The target is a thioredoxin family protein from Bacillota. Its binding site combines two helical stretches with the loops beside them, and the binder is a nanobody. Every structure and binding effect described here comes from computation, not measurement.

Target sequence: MTFIMFAPGFFPHNKDRNYQRSDSSMKKTVTLLGVQGCPTCARLYARVREALESISGEIQVEKITAPEKIMEYNAGGLPAVIVDGNLKAVRRIPEVEELITWLT

Starting nanobody: QVQLVESGGGLVQAGGSLRLSCAASGSSRILETMGWYRQAPGKQRELVAAIDRGGGTSYGDFVKGRFTISRGNAKNTVYLQMNSLSVEDTAVYYCAALERLNRDPFNVYWGQGTQVTVSS

Folding the sequences together gives this model.
């Protein structure tokens, strides 16, 4: 599901930071871009689930699958990983260690 | 490498119509999704219309039946028929496309944009 962009105009924008903040303000949001019928996208989802098992903090996960919404993120390709609005990977599946580094 | 070229923009009076065209070159495959997005000064880029390979369509809420996207099959060409235009429709209109690569990964391409100006 794609939110209306609240960020000041840079692409890719948004995650809805307002309600995802916690008292500690260390909460991370990961946005995964991928479509149905994309095996590499499915493997990305599995790799992220694996990485999350090693992370003790609360991580907000968004999975965006509608192609027309995906194009709003200006990621250049699929699958893609965005952490707190910053594009981290495109057309590849990050290693578990990379994901942990980005999400902690 | 896919290149997208928009055409059909220009100046039109309120209540008028325009038809935008976008042609993709550099791919022998039918592109998975093609669409139109617009950006007015000081605003975020927003979906206008998109069409998938099978002809399924999606529209931004503001369209309210005034615009129609269509696809020329096998040509990787899309059209946007815009009717009942108002000043609020003034923006740069961008064509975008999602290309499925030879199994898994996808590329996203954007055109350079075409200006649509609706005058009083």

Residues are numbered sequentially along each chain, not by an antibody scheme. The nanobody's CDR3 loop lies across target residues V35 to R43, G76 to L78, and R91, while its framework, CDR1 and CDR2 meet the target helix at P67 to E72. Each mutant is compared with the working design, the best so far, which is initially the starting nanobody.

## R100T

Q: Binder R100, in CDR3, hydrogen-bonds to the backbone of target G37. Does R100T leave binding intact?

A: No, it is predicted to impair binding, and we keep arginine. No reliable pose emerges, but threonine is probably too short to reach that backbone.

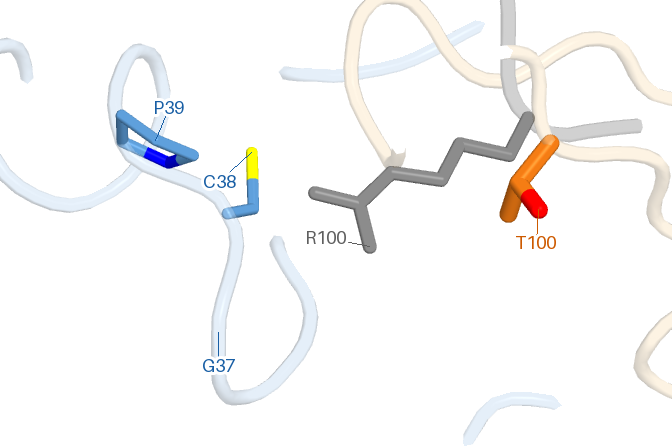
R100T beside target G37, C38 and P39, with the old side chain gray, the new one orange and target residues blue. In every panel, a dashed line is a polar contact in that particular model; the text follows the consensus of the predictions, so the two can differ.

## V108H

Q: Binder V108, in CDR3, rests against target G76, and their backbones share a hydrogen bond. Which direction does affinity move with V108H?

A: Downward, in the prediction, so valine stays. The mutant cannot be placed with confidence; a polar ring may fit poorly so near the target backbone.

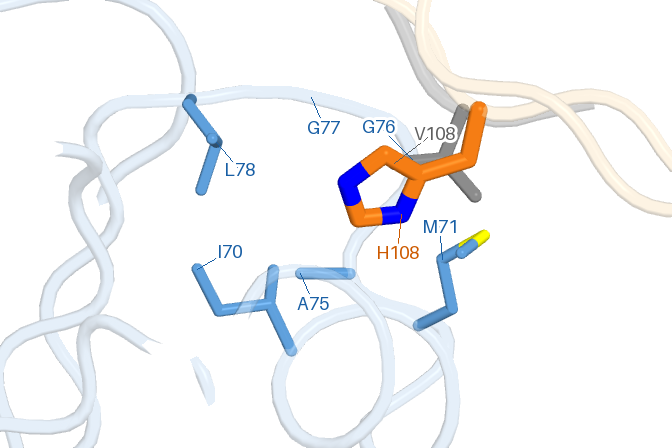
V108H beside target M71, G76 and L78.

## V108I

Q: V108I adds a carbon to that same valine against target G76. Is this a better binder, a worse binder, or equivalent?

A: A better binder, as modelled, and the new working design. I108 keeps the backbone bond and extends its contact to target G77 and L78. The extra carbon probably fills space while preserving valine's branching next to the backbone.

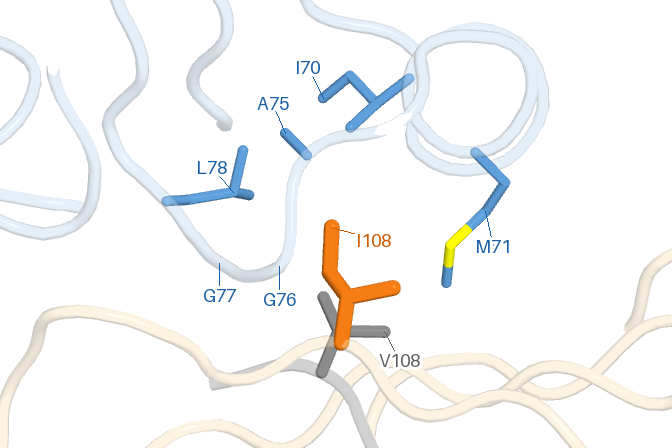
V108I beside target G76, G77 and L78.

## N107D

Q: Binder N107, in CDR3, hydrogen-bonds to target R91. Does binding survive N107D?

A: No, predicted binding suffers badly, and asparagine stays. An acid beside arginine looks attractive, but there is no trustworthy pose to explain the loss.

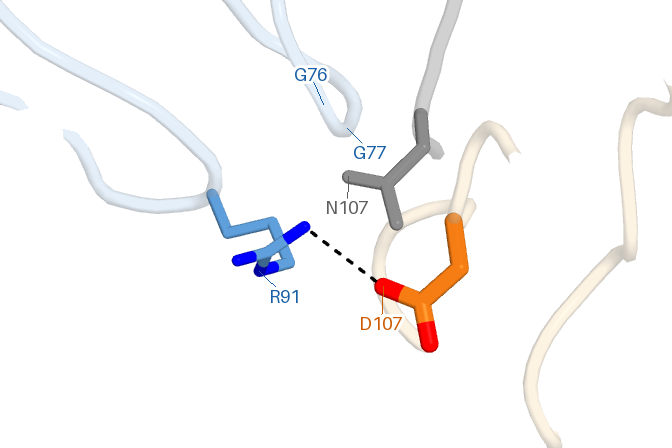
N107D beside target G76, G77 and R91.

## F106I

Q: Binder F106, in CDR3, touches target V35, C38 and L78 and bonds backbone to backbone with L78. Which way does F106I move affinity?

A: Nowhere much; computed affinity stays put, and we retain phenylalanine. Isoleucine loses V35 but keeps C38, L78 and the backbone bond, suggesting that a smaller hydrophobic group suffices.

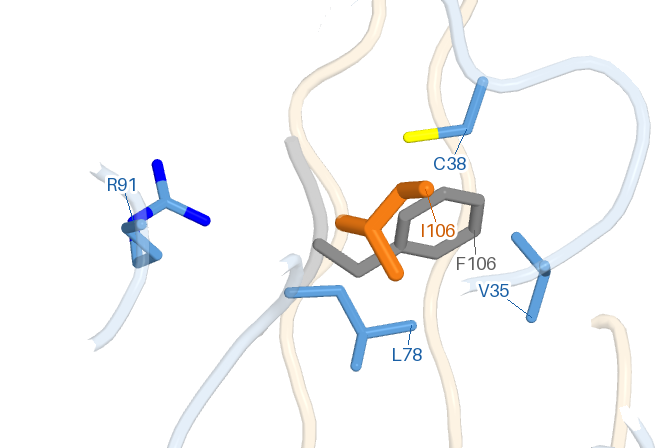
F106I beside target V35, C38 and L78.

## I108L

Q: Binder I108 lies along target G76, G77 and L78. Evaluate its isomer, I108L: better, worse, or equivalent?

A: Far worse by prediction, so isoleucine remains. The pose is uncertain, but moving the branch outward may spoil the fit or the local backbone shape.

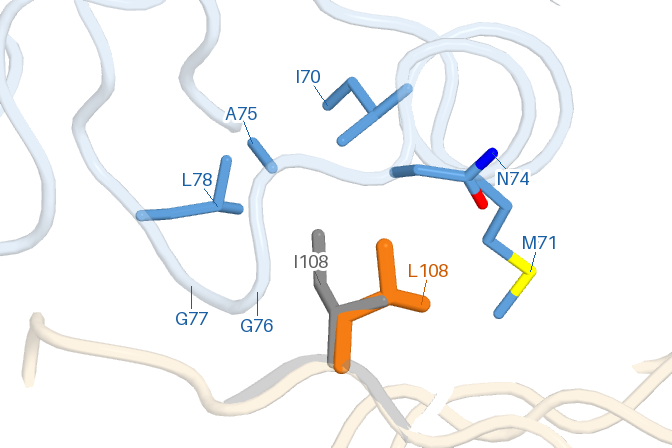
I108L beside target M71, G76, G77 and L78.

## N107S

Q: N107S shortens the binder side chain that hydrogen-bonds to target R91. Does it leave binding intact?

A: Yes, predicted binding is essentially untouched, and the working design keeps N107. Serine also bonds to R91, so a small, neutral polar group seems sufficient.

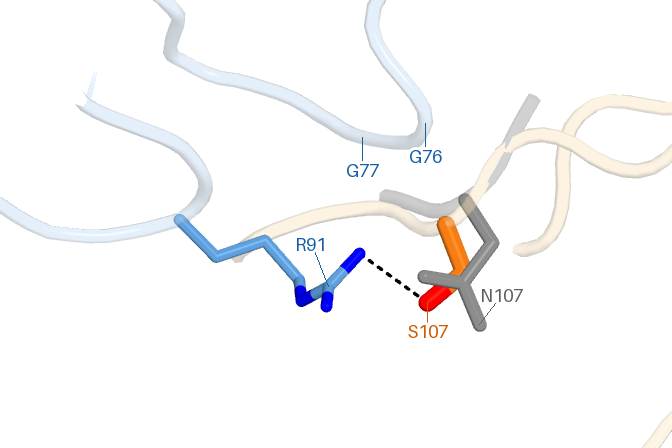
N107S beside target G76, G77 and R91.

## I108Y

Q: I108Y puts an aromatic ring where the binder's isoleucine meets target G76 to L78. Where does affinity go?

A: Steeply downward in the model, and the substitution is dropped. No dependable pose results; tyrosine is plausibly too bulky for this close approach.

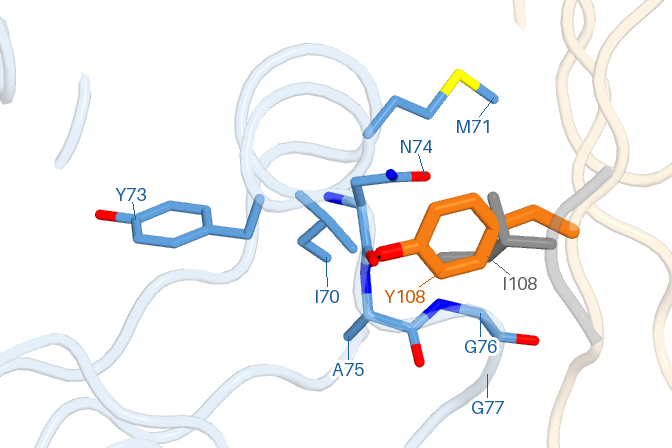
I108Y beside target I70, M71, G76 and G77.

## F106P

Q: F106P replaces the binder ring covering target V35, C38 and L78 with proline. Better binder, worse binder, or equivalent?

A: A better binder is predicted, and it becomes the working design. Proline touches the same residues, though without the backbone bond to L78. Binder R100 gains target V35 and Q36, while binder P105 trades target R91 for L78. Proline may steady a useful loop shape.

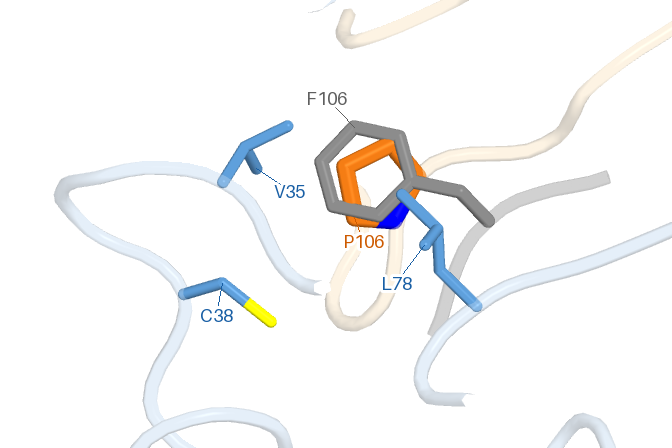
F106P beside target V35, C38 and L78.

## P105S

Q: Binder P105, in CDR3, now nestles against target T40, L78 and P79. Does P105S preserve binding?

A: No, it severely impairs modelled binding, so proline stays. The complex is too uncertain to inspect, but serine probably offers too little nonpolar surface.

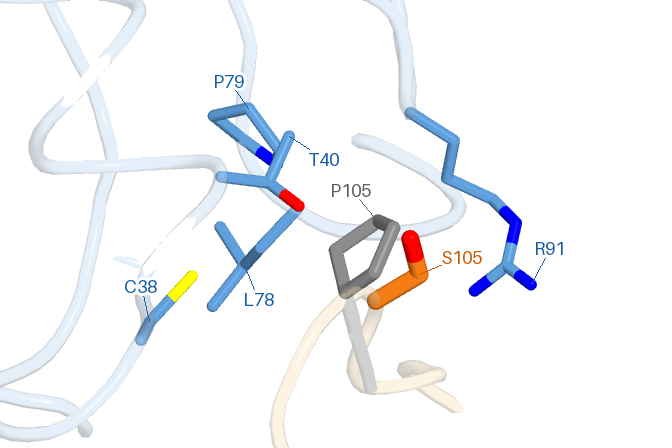
P105S beside target T40, L78 and P79.

## P106E

Q: Binder P106 contacts target V35, C38 and L78. Which direction does affinity take with P106E?

A: Sharply downward, as computed, and we keep proline. Glutamate touches L78 and restores the backbone bond, but loses V35 and C38. A charge likely suits this hydrophobic patch poorly.

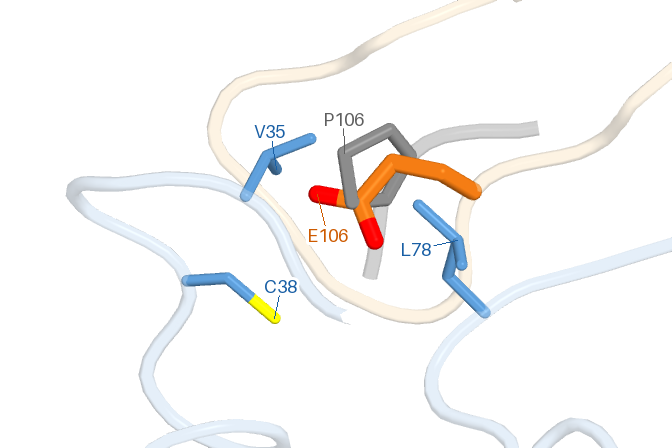
P106E beside target V35, C38 and L78.

## R100I

Q: Binder R100 touches target V35 and hydrogen-bonds to the backbones of Q36 and G37. Is R100I better, worse, or equivalent?

A: A worse binder by prediction, so arginine remains. Isoleucine keeps the V35 contact but loses the hydrogen bonds, suggesting that arginine's polar tip matters.

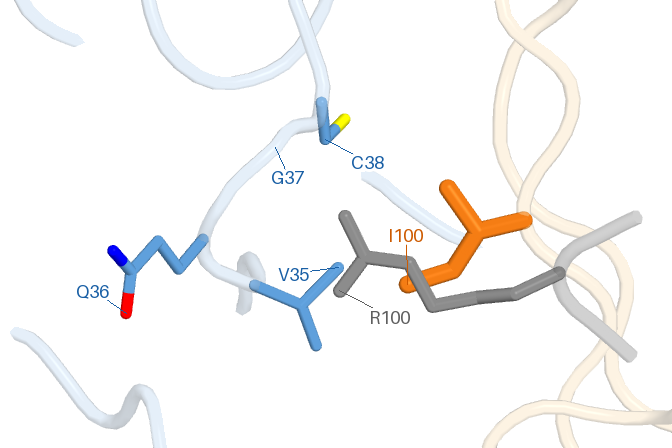
R100I beside target V35, Q36 and G37.

## A96W

Q: Binder A96, at the base of CDR3, only grazes target M71. Does A96W leave binding intact?

A: No, expected binding falls greatly, and alanine stays. The model settles on no convincing arrangement. A light contact need not mean spare room, and tryptophan probably crowds the interface.

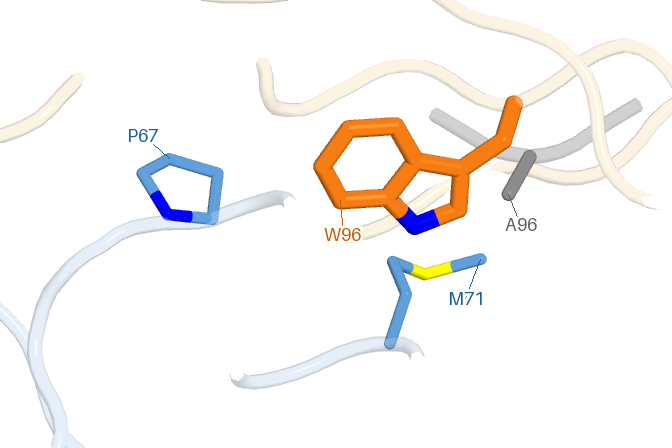
A96W beside target P67 and M71.

## I108L with P106

Q: With proline at 106, binder I108 touches target M71, G77 and L78. Which way does I108L move affinity here?

A: Far downward in the prediction, leaving the working design unchanged. Again the pose is unreliable, and the preference for isoleucine's shape appears to outlast the nearby substitution.

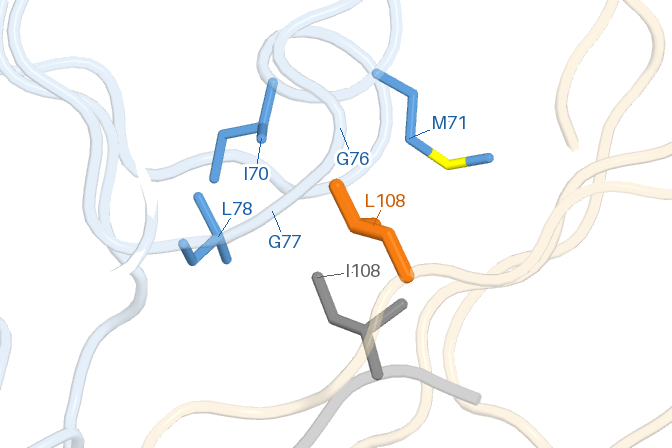
I108L beside target M71, G77 and L78.

## P105F

Q: P105F places a large ring where the binder's proline meets target T40, L78 and P79. Better, worse, or equivalent?

A: A better binder, as computed, and we carry it forward. F105 gives up L78, keeps T40 and P79, and reaches target R91, R92 and I93, with a backbone hydrogen bond to R91. Binder P106 also gains a backbone bond with target L78. Broader coverage probably accounts for the gain.

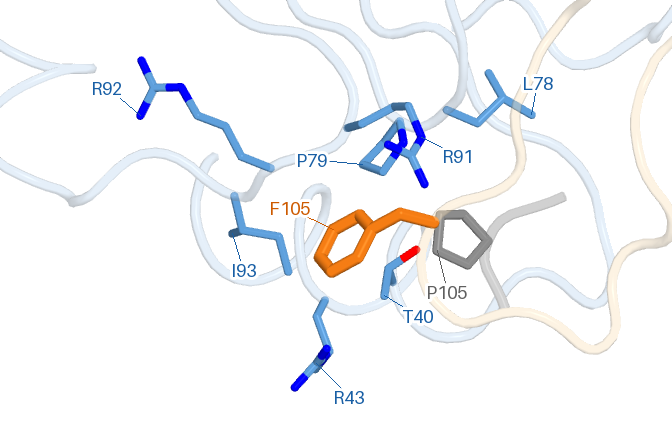
P105F beside target T40, P79, R91, R92 and I93.

## P106Y

Q: Binder P106 now touches target C38 and L78, bonding to the latter's backbone. Does P106Y leave binding intact?

A: Yes, and it improves predicted binding, giving a new working design. Tyrosine keeps those contacts and adds target V35, while the pose shifts and binder F105 leaves target T40. The ring may cover the hydrophobic patch more fully, though the shift makes the cause less certain.

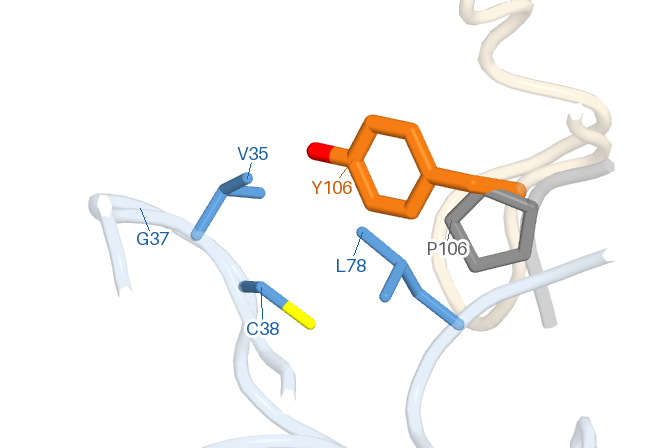
P106Y beside target V35, C38 and L78, with the old binder laid onto the new pose.

## D104N

Q: Binder D104, in CDR3, sits against target T40 and makes a backbone hydrogen bond to it. Where does affinity move with D104N?

A: It stays about level in the model, so aspartate is retained. Asparagine makes the same contacts, suggesting that the charge contributes little in this pose.

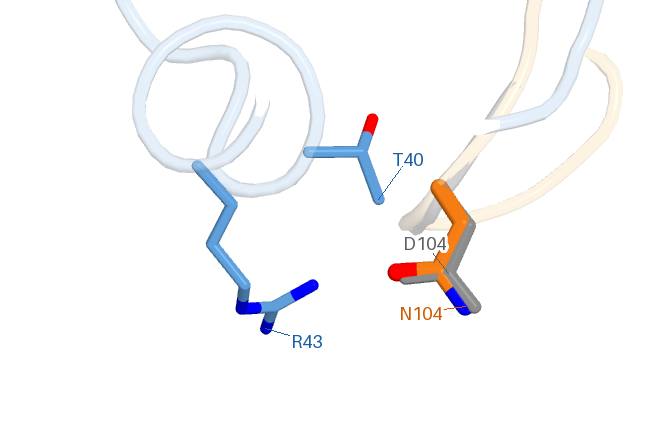
D104N beside target T40 and R43.

## I108L with F105 and Y106

Q: Binder I108 now lies against target G76 and G77, with a backbone bond to G76. Evaluate I108L in this setting: better, worse, or equivalent?

A: A far worse binder is predicted, and isoleucine stays. Leucine keeps those interactions and even adds target I70 and M71, so the contacts do not explain the loss.

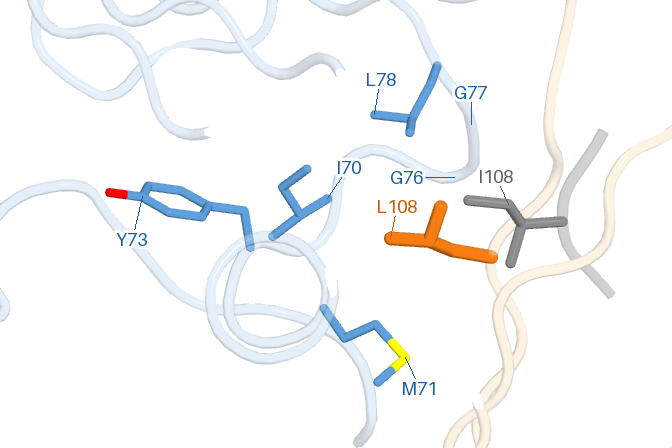
I108L beside target I70, M71, G76 and G77.

## L101D

Q: Binder L101, in CDR3, just brushes target R91. Does binding hold up under L101D?

A: No, computed binding weakens, and we keep leucine. Aspartate forms a salt bridge with R91, so the loss is not obvious from the contacts. Perhaps the bridge fails to repay the cost of stripping water from the charges.

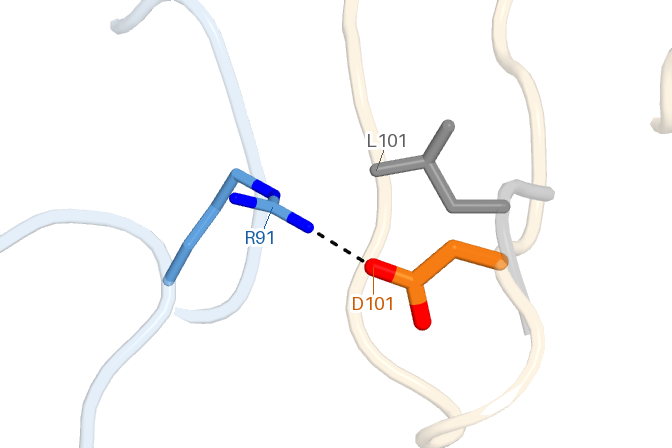
L101D beside target R91.

## What the target favors

The best design carries P105F, F106Y and V108I relative to the start. It is predicted to bind far better than the starting nanobody, and its interface is modelled with confidence.

Final nanobody: QVQLVESGGGLVQAGGSLRLSCAASGSSRILETMGWYRQAPGKQRELVAAIDRGGGTSYGDFVKGRFTISRGNAKNTVYLQMNSLSVEDTAVYYCAALERLNRDFYNIYWGQGTQVTVSS

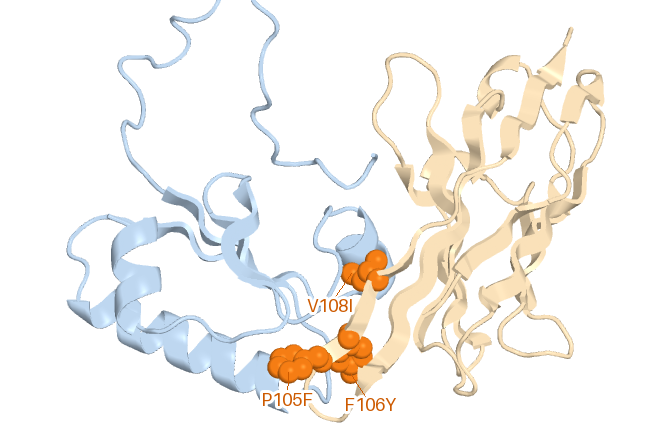
The final complex, with the target pale blue, the binder pale orange and the side chains that differ from the start as orange spheres.

The predictions favor a CDR3 that lays hydrophobic side chains over the target's loops while pairing with the backbone at target G76 and L78. Binder position 105 does best with phenylalanine against target P79 and R91. Position 106 accepts several largely nonpolar shapes over target V35, C38 and L78, with tyrosine preferred to proline once F105 is present. Position 108 is stricter: isoleucine beats valine, while histidine, tyrosine and even leucine fare poorly.

Around this core, the predictions favor arginine at binder position 100, leucine over aspartate at 101, and a neutral hydrogen-bonding residue at 107 facing target R91. Position 104 takes aspartate or asparagine. Binder T33, Y37, L47, S58 and W110 contact the target helix at P67 to E72, but their preferences are untested.

The substitutions to avoid, by prediction, include acids at binder positions 101, 106 and 107, serine at 105, and tryptophan's bulk at 96.